# Redesigning a minibinder against cytochrome c oxidase assembly factor 5

The target is fungal cytochrome c oxidase assembly factor 5.

Target sequence: MPSSCNDIRKALALCISNSDCMKNGNSAKECLSNSELLEFVPLQCHLLKRSLYNCKRGMLDMRKRFRGNASIGIDK

Starting binder sequence: HLLERLRREFRRQLARNRARYERLARRYNDPDLQRRYEEYERVANSAKATAEEVERYAQEFRSFLAYYEIEIDF

The predicted pose of the binder on its target:
């Protein structure tokens, strides 16, 4: 049974909050999105971000919608 | 000297993120979030808190902000 996306969010939050990037005062969004800050974020955090993205895509599949291009639909 | 630096950094972190935190607390309509912020402020200004306590509370604050920010943006 796949873990809920919330469990992945919790893991990502813990990962990024321990990073040098956030310890220097940057927000989690900046640390995960700004290419200039990516080297200050552990690889594990980037992998967790990818896992979260894939999890959310899986939720869209359960709604039986054609989705080849609907990568950003957030539901609940 | 180390403790004072940690407290100063934590106070700065709290001040920089106060508005964001309050918006999150209101968005999720969770009174415990407001109470937690007051606890963070108390620790950041406490002469009795140890370096370990200050670091722990600062980490909890960062983790909390990160969690909700990730939920909104990802």
């Amino acid at each position: 049974m796949p873990s809920s996306c919330n469990d992945i969010r919790k893991a990502l939050a813990l990962c990024i909050s321990n990073s040098d990037c956030m310890k220097n005062g940057n927000s989690a969004k900046e640390c995960l999105s700004n290419s200039e800050l990516l080297e200050f974020v552990p690889l594990q955090c980037h992998l967790l971000k990818r896992s979260l993205y894939n999890c959310k895509r899986g939720m869209l599949d359960m709604r039986k919608r054609f989705r080849g291009n609907a990568s950003i639909g957030i539901d609940k | 000297h180390l403790l004072e630096r940690l407290r100063r950094e934590f106070r700065r972190q709290l001040a920089r993120n106060r508005a964001r935190y309050e918006r999150l607390a209101r968005r999720y309509n969770d009174p415990d979030l407001q109470r937690r912020y007051e606890e963070y402020e108390r620790v950041a200004n406490s002469a009795k808190a140890t370096a370990e306590e200050v670091e722990r509370y600062a980490q909890e604050f960062r983790s909390f902000l990160a969690y909700y920010e990730i939920e909104i943006d990802f």

Every structure and every effect on binding described here is computed, not measured.

## Step 1: Arg36Lys/Ser63Leu

The binder substitutions Arg36Lys/Ser63Leu are predicted to stabilize the complex, and this design becomes the running best. Ser63, on the binder's third helix, only grazes target Ala13, Leu14 and Ser17, whereas leucine packs against them. The binder's terminal Phe74 also shifts its packing from target Leu32 to Lys56.

Position 36, on the second helix, has no lasting contact with either side chain. The likelier contributor is therefore Leu63, which covers a largely nonpolar patch, though neither substitution is tested alone.

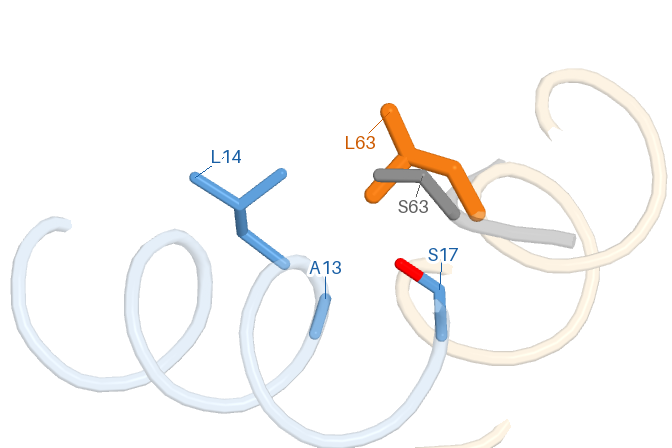
Binder Ser63Leu beside target Ala13, Leu14 and Ser17, with the old side chain in gray, the new one in orange and target residues in blue. Dashes in these pictures mark polar contacts in a single prediction; a bond that most other predictions lack is treated as absent in the text.

## Step 2: Asn17Ser/Arg62Glu

Asn17Ser/Arg62Glu scores far below the running best and is dropped. Binder Asn17, on the first helix, hydrogen-bonds to the backbone of target Gly25. Binder Arg62, on the third, bonds to the backbone of target Ser17 and lies against Ser17, Met22 and Lys23.

The variant cannot be placed reliably on the target, so only the old contacts offer clues. Serine may be too short to reach, and glutamate cannot donate a hydrogen bond to a backbone carbonyl as arginine can.

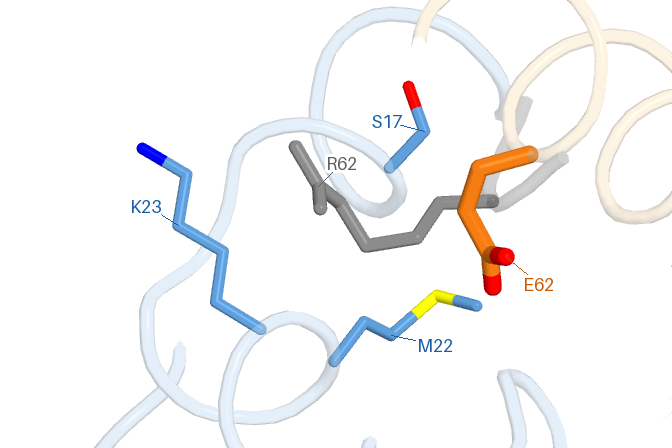
Binder Arg62Glu with target Ser17, Met22 and Lys23.

## Step 3: Tyr67Trp/Ile72Leu

Tyr67Trp/Ile72Leu, both on the third helix, scores about level with the running best and is not kept. Binder Tyr67 hydrogen-bonds to target Asn6 and rests on Arg9, Lys10 and Ala13. Tryptophan gives up that bond and the Ala13 contact, packing on target Asn6, Arg9 and Lys10.

Binder Leu72 loses isoleucine's contact with target Cys5, while binder Arg16 gains a bond to the backbone of target Asn24. These gains and losses may roughly cancel.

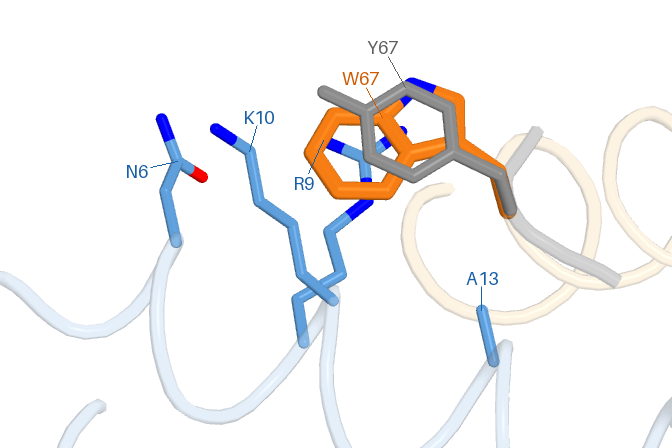
Binder Tyr67Trp with target Asn6, Arg9, Lys10 and Ala13.

## Step 4: Leu65Phe/Glu69Lys

Leu65Phe/Glu69Lys, also on the third helix, is predicted to destabilize the complex severely and is discarded. No dependable binding geometry emerges.

Binder Glu69 hydrogen-bonds to the backbone of target Ala28 and Lys29, at the start of a helix, where exposed amide groups suit a negative side chain. Lysine cannot accept those bonds and may be repelled by target Lys29. Binder Leu65 only brushes target Met22, but a bulkier ring there could add to the damage.

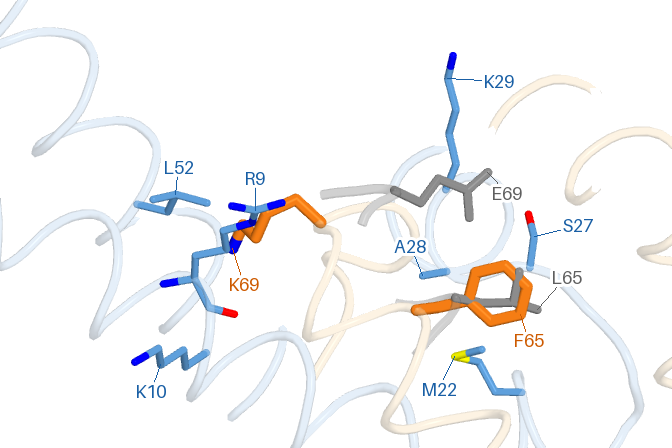
Binder Glu69Lys and Leu65Phe laid onto the earlier design's pose, with target Arg9, Lys10, Met22, Ser27, Ala28, Lys29 and Leu52.

## Step 5: Arg12Leu/Arg16Ser/Gln59His/Ala66Val

With Arg12Leu/Arg16Ser/Gln59His/Ala66Val, the design falls far below the running best and is set aside, its position on the target uncertain.

On the binder's first helix, Arg12 bonds to the backbone of target Asn24, while binder Arg16 bonds to target Gly25 and Asn26 and forms a salt bridge with Glu30. On the third helix, Gln59 bonds to target Ser17 and Asn18, and binder Ala66 sits against target Ala13 and Met22. Lost polar contacts or crowding by a branched valine could each explain the result.

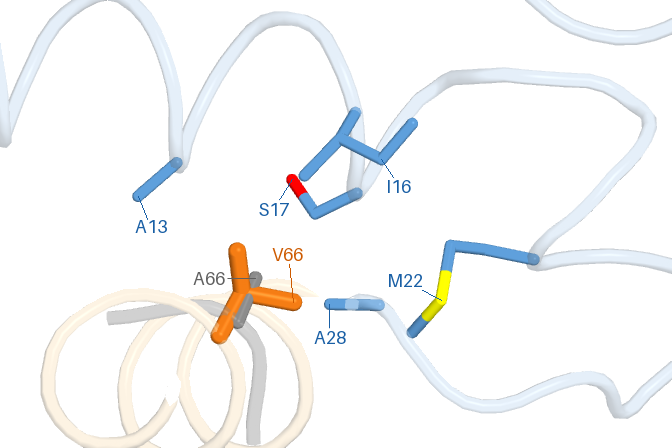
Binder Ala66Val with target Ala13, Ile16, Ser17, Met22 and Ala28.

## Step 6: Arg16Gln/Glu71Gln

Arg16Gln/Glu71Gln leaves predicted stability essentially unchanged, so the running best stands. Binder Gln16 loses arginine's hydrogen bonds and salt bridge and merely skims target Gly25. Position 71, on the third helix, trades a faint contact with target Lys56 for faint ones with Asn6 and Arg9.

Binder Tyr67 also lets go of target Arg9, and binder Phe74 moves its packing from target Lys56 to Leu32. The Arg16 network appears dispensable, perhaps because water can satisfy the same polar groups.

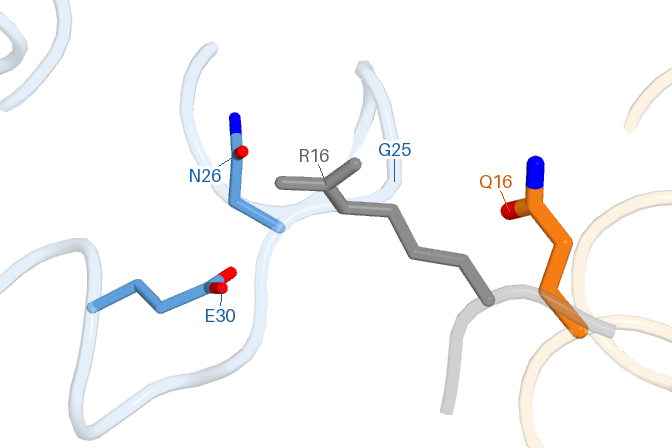
Binder Arg16Gln with target Gly25, Asn26 and Glu30.

## Step 7: Arg20Gln/Glu69Leu/Ile70Leu/Ile72Val

Arg20Gln/Glu69Leu/Ile70Leu/Ile72Val is predicted to destabilize the complex and is not carried forward. Binder Leu69 loses glutamate's bonds to the backbone of target Ala28 and Lys29 and finds no packing in return. Binder Leu70 still covers target Leu12 and Ala13 but leaves Arg9, its backbone bonding to target Lys56 instead.

On the first helix, Gln20 scarcely reaches target Ser27, where arginine packs. Binder Val72 loses target Cys5, and binder Ala66 loses target Met22. The cost may be spread across this thinner interface.

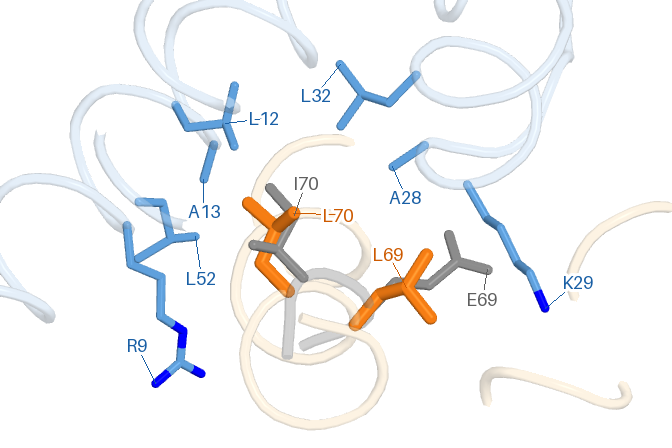
Binder Ile70Leu and Glu69Leu with target Arg9, Leu12, Ala13, Ala28, Lys29, Leu32 and Leu52.

## Step 8: Arg62Asp/Glu69Met

Arg62Asp/Glu69Met scores far below the running best and is rejected, with no trustworthy model of the complex. Aspartate has neither arginine's hydrogen-bond donors for the backbone of target Ser17 nor its length for packing along Met22 and Lys23. Methionine is a poor stand-in for glutamate at the backbone of target Ala28 and Lys29. The third helix plausibly loses its hold at both sites.

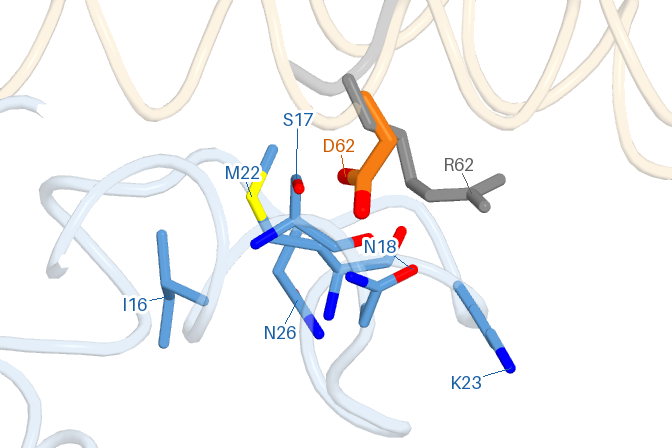
Binder Arg62Asp laid onto the earlier design's pose, with target Ile16, Ser17, Asn18, Met22, Lys23 and Asn26.

## Step 9: Ala66Leu/Tyr67Phe

Ala66Leu/Tyr67Phe brings a large predicted destabilization and is dropped. The variant has no well-defined bound arrangement.

Binder Ala66 already reaches target Ala13 and Met22 with just a methyl group, so leucine may push the helices apart. That would fit step 5, where valine occupies this position. However, Phe67 also lacks the hydroxyl for bonding to target Asn6, and the effects cannot be separated.

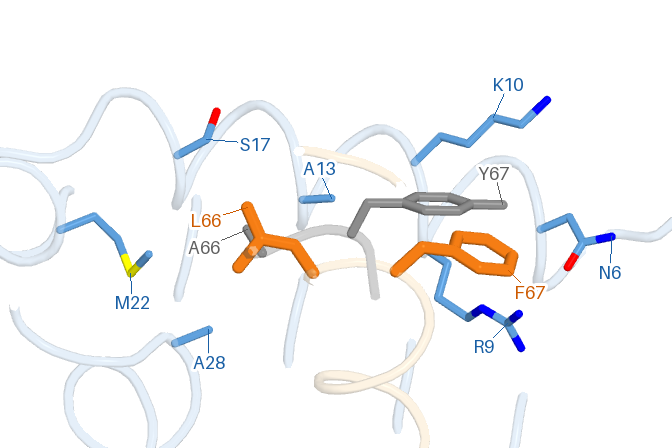
Binder Tyr67Phe and Ala66Leu with target Asn6, Arg9, Lys10, Ala13, Ser17, Met22 and Ala28.

## Step 10: Arg16Lys/Arg20Met/Glu69Asp/Asp73Glu

Arg16Lys/Arg20Met/Glu69Asp/Asp73Glu roughly ties with the running best, which stays in place. Binder Asp69 preserves the bonds to the backbone of target Ala28 and Lys29, suggesting that a shorter acid can do the job. At the end of the third helix, Glu73 gains packing and a salt bridge with target Lys29, where aspartate only grazes Lys56.

Possibly offsetting this, binder Lys16 retains only the bond to target Gly25, and binder Met20 loses touch with target Ser27.

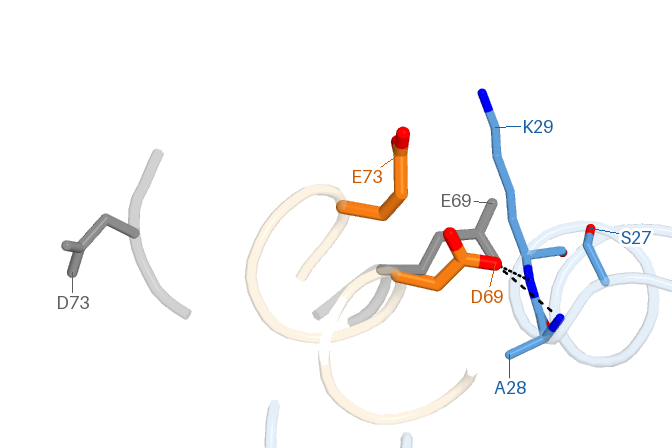
Binder Glu69Asp and Asp73Glu with target Ser27, Ala28 and Lys29.

## Step 11: Arg20Glu/Arg62Lys

Arg20Glu/Arg62Lys makes little difference to predicted stability and is not adopted. Binder Lys62 still lies along target Ser17 and Met22, though without arginine's backbone bond or its contact with target Lys23. Binder Glu20 loses target Ser27, and binder Ala66 loses target Met22.

This refines the reading of steps 2 and 8. A long, positive side chain at position 62 seems to matter more than that particular hydrogen bond.

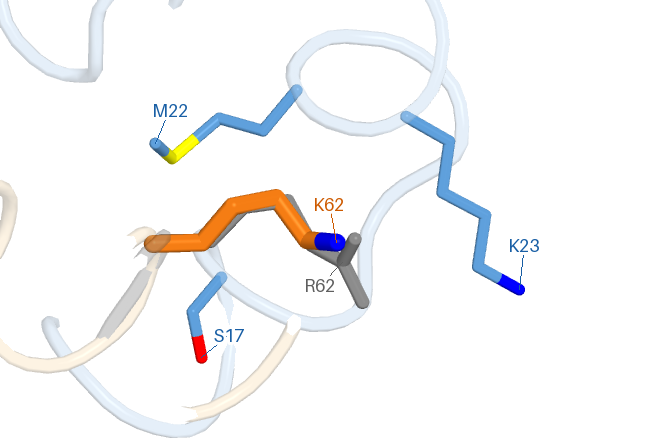
Binder Arg62Lys with target Ser17, Met22 and Lys23.

## Step 12: Arg62Met/Asp73Pro

Arg62Met/Asp73Pro scores below the running best and is left behind. Binder Met62 holds on only to target Met22, and binder Pro73 makes no lasting contact. The loosening spreads: binder Gln59 and Leu63 lose their bond and packing, respectively, with target Ser17, and binder Ile70 stops packing on target Arg9.

Length without a charged tip may be insufficient at position 62, although proline could also distort the end of the helix.

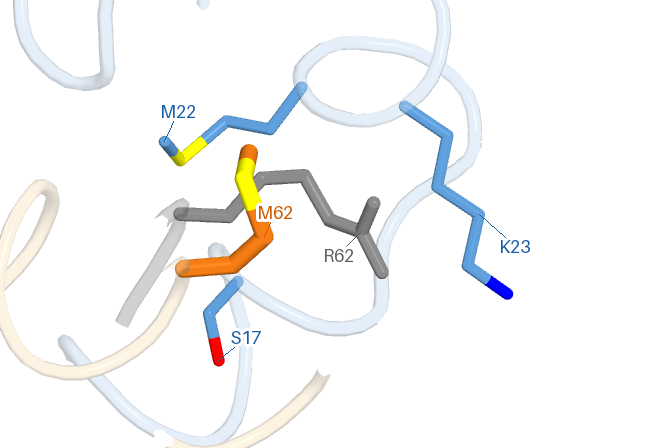
Binder Arg62Met with target Ser17, Met22 and Lys23.

## Step 13: Lys48Ser/Glu55Arg/Tyr68His/Asp73His

Lys48Ser/Glu55Arg/Tyr68His/Asp73His is predicted to stabilize the complex, and all four substitutions enter the running best. Binder His73 packs against target Lys29, replacing aspartate's glancing contact with Lys56. Binder Ser48, in a loop, and Arg55 and His68, on the third helix, make no persistent contact; the old Tyr68 only skims target Arg9.

Elsewhere, binder Arg16 gains a bond to the backbone of target Asn24, binder Phe74 moves its packing from target Lys56 to Leu32, and binder Tyr67 loses its backbone bond to target Arg9. Better seating of the binder's tail is a plausible reason, but no single substitution can take the credit.

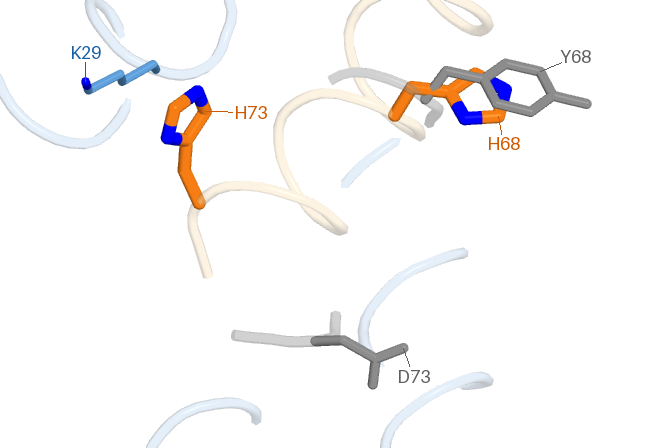
Binder Asp73His and Tyr68His with target Lys29, the old binder laid onto the new pose.

## Step 14: Glu69Tyr/His73Glu

Glu69Tyr/His73Glu scores above the running best and replaces it. Binder Tyr69 gives up glutamate's backbone bonds but packs against target Ala28, Lys29 and Leu32. Binder Glu73 loses histidine's contact with target Lys29. Binder Phe74 adds packing on target Leu52, binder Arg16 bonds to target Asn26, and binder Ala66 slips off target Met22.

Position 69 evidently need not be acidic. A broad aromatic ring may cover enough surface to repay the lost bonds, which leucine in step 7 does not appear to do.

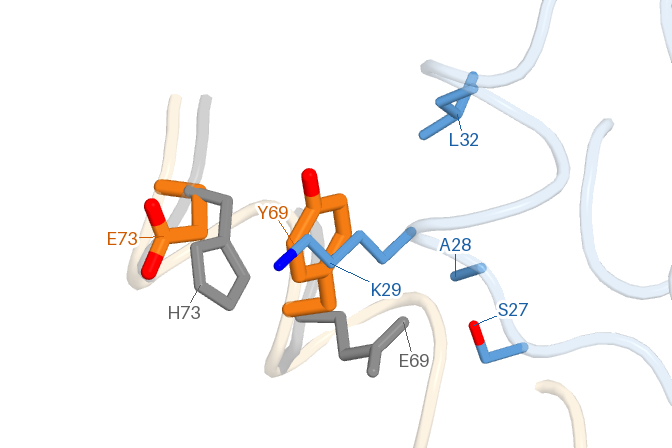
Binder Glu69Tyr and His73Glu with target Ser27, Ala28, Lys29 and Leu32.

## Step 15: Tyr21Trp/Glu73His

Tyr21Trp/Glu73His is predicted to stabilize the complex further and becomes the running best. The restored binder His73 just brushes target Lys56, where glutamate has no regular partner, and binder Ala66 regains target Met22. Position 21, on the first helix, engages the target with neither ring.

These small changes do not clearly explain the gain. Tryptophan might improve packing within the binder, but that is conjecture.

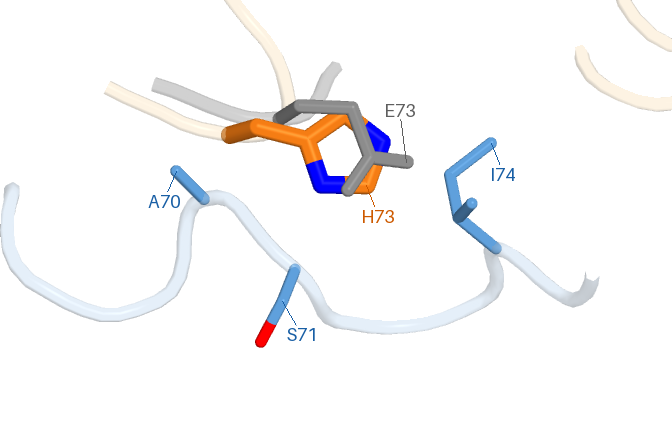
Binder Glu73His with target Ala70, Ser71 and Ile74.

## Step 16: Asn17Lys/Arg62Ile

Asn17Lys/Arg62Ile lands far below the running best and is discarded, with no reliable placement on the target. Lysine may not reproduce binder Asn17's bond to the backbone of target Gly25. Isoleucine removes the like-charge pairing of binder Arg62 with target Lys23, but it is probably too short and nonpolar to replace arginine across target Ser17, Met22 and Lys23. As in step 2, either position could be responsible.

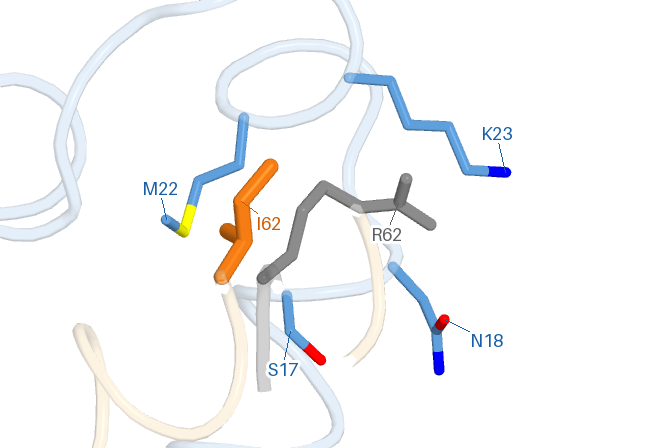
Binder Arg62Ile with target Ser17, Asn18, Met22 and Lys23.

## The final design

The overall best is the design from step 15, which scores far above the start. It carries Tyr21Trp/Arg36Lys/Lys48Ser/Glu55Arg/Ser63Leu/Tyr68His/Glu69Tyr/Asp73His.

Final binder sequence: HLLERLRREFRRQLARNRARWERLARRYNDPDLQRKYEEYERVANSASATAEEVRRYAQEFRLFLAYHYIEIHF

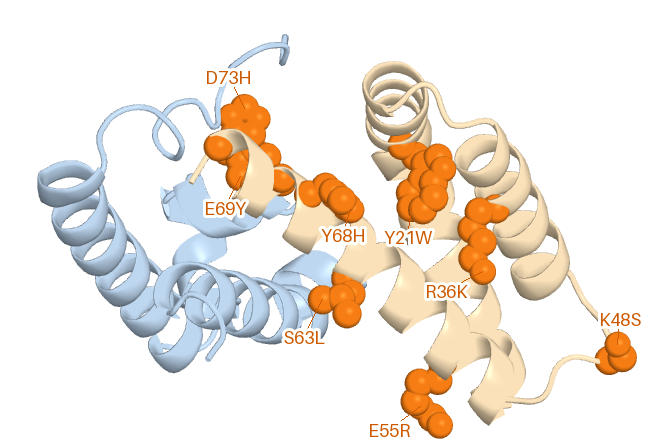
The whole final complex, with the target in pale blue, the binder in pale orange and side chains that differ from the start as orange spheres.

## What this target wants from a binder

The predictions favor close, largely nonpolar packing along the binder's third helix and tail. That means leucine at 63 against target Ala13, Leu14 and Ser17, a small alanine at 66 against target Ala13 and Met22, and tyrosine or tryptophan at 67 over target Lys10. Binder Ile70 covers target Arg9, Leu12, Ala13 and Leu32, while binder Phe74, never varied, extends the packing to target Lys49 and Leu52.

At binder position 62, they favor a long, positive arginine or lysine along target Ser17 and Met22. Position 69 accepts either an acid that bonds to the backbone of target Ala28 and Lys29 or, as in the best design, a tyrosine that covers them and reaches Leu32. Binder Asn17 hydrogen-bonds to target Gly25, and binder Gln59 to target Ser17 and Asn18; both look worth keeping, though neither is tested alone. Binder positions 16 and 20 are more forgiving.

The predictions argue against acidic or nonpolar residues at 62, larger side chains at 66, and lysine, leucine or methionine at 69. Each warning rests on combined substitutions, so those that recur across several steps deserve the most weight.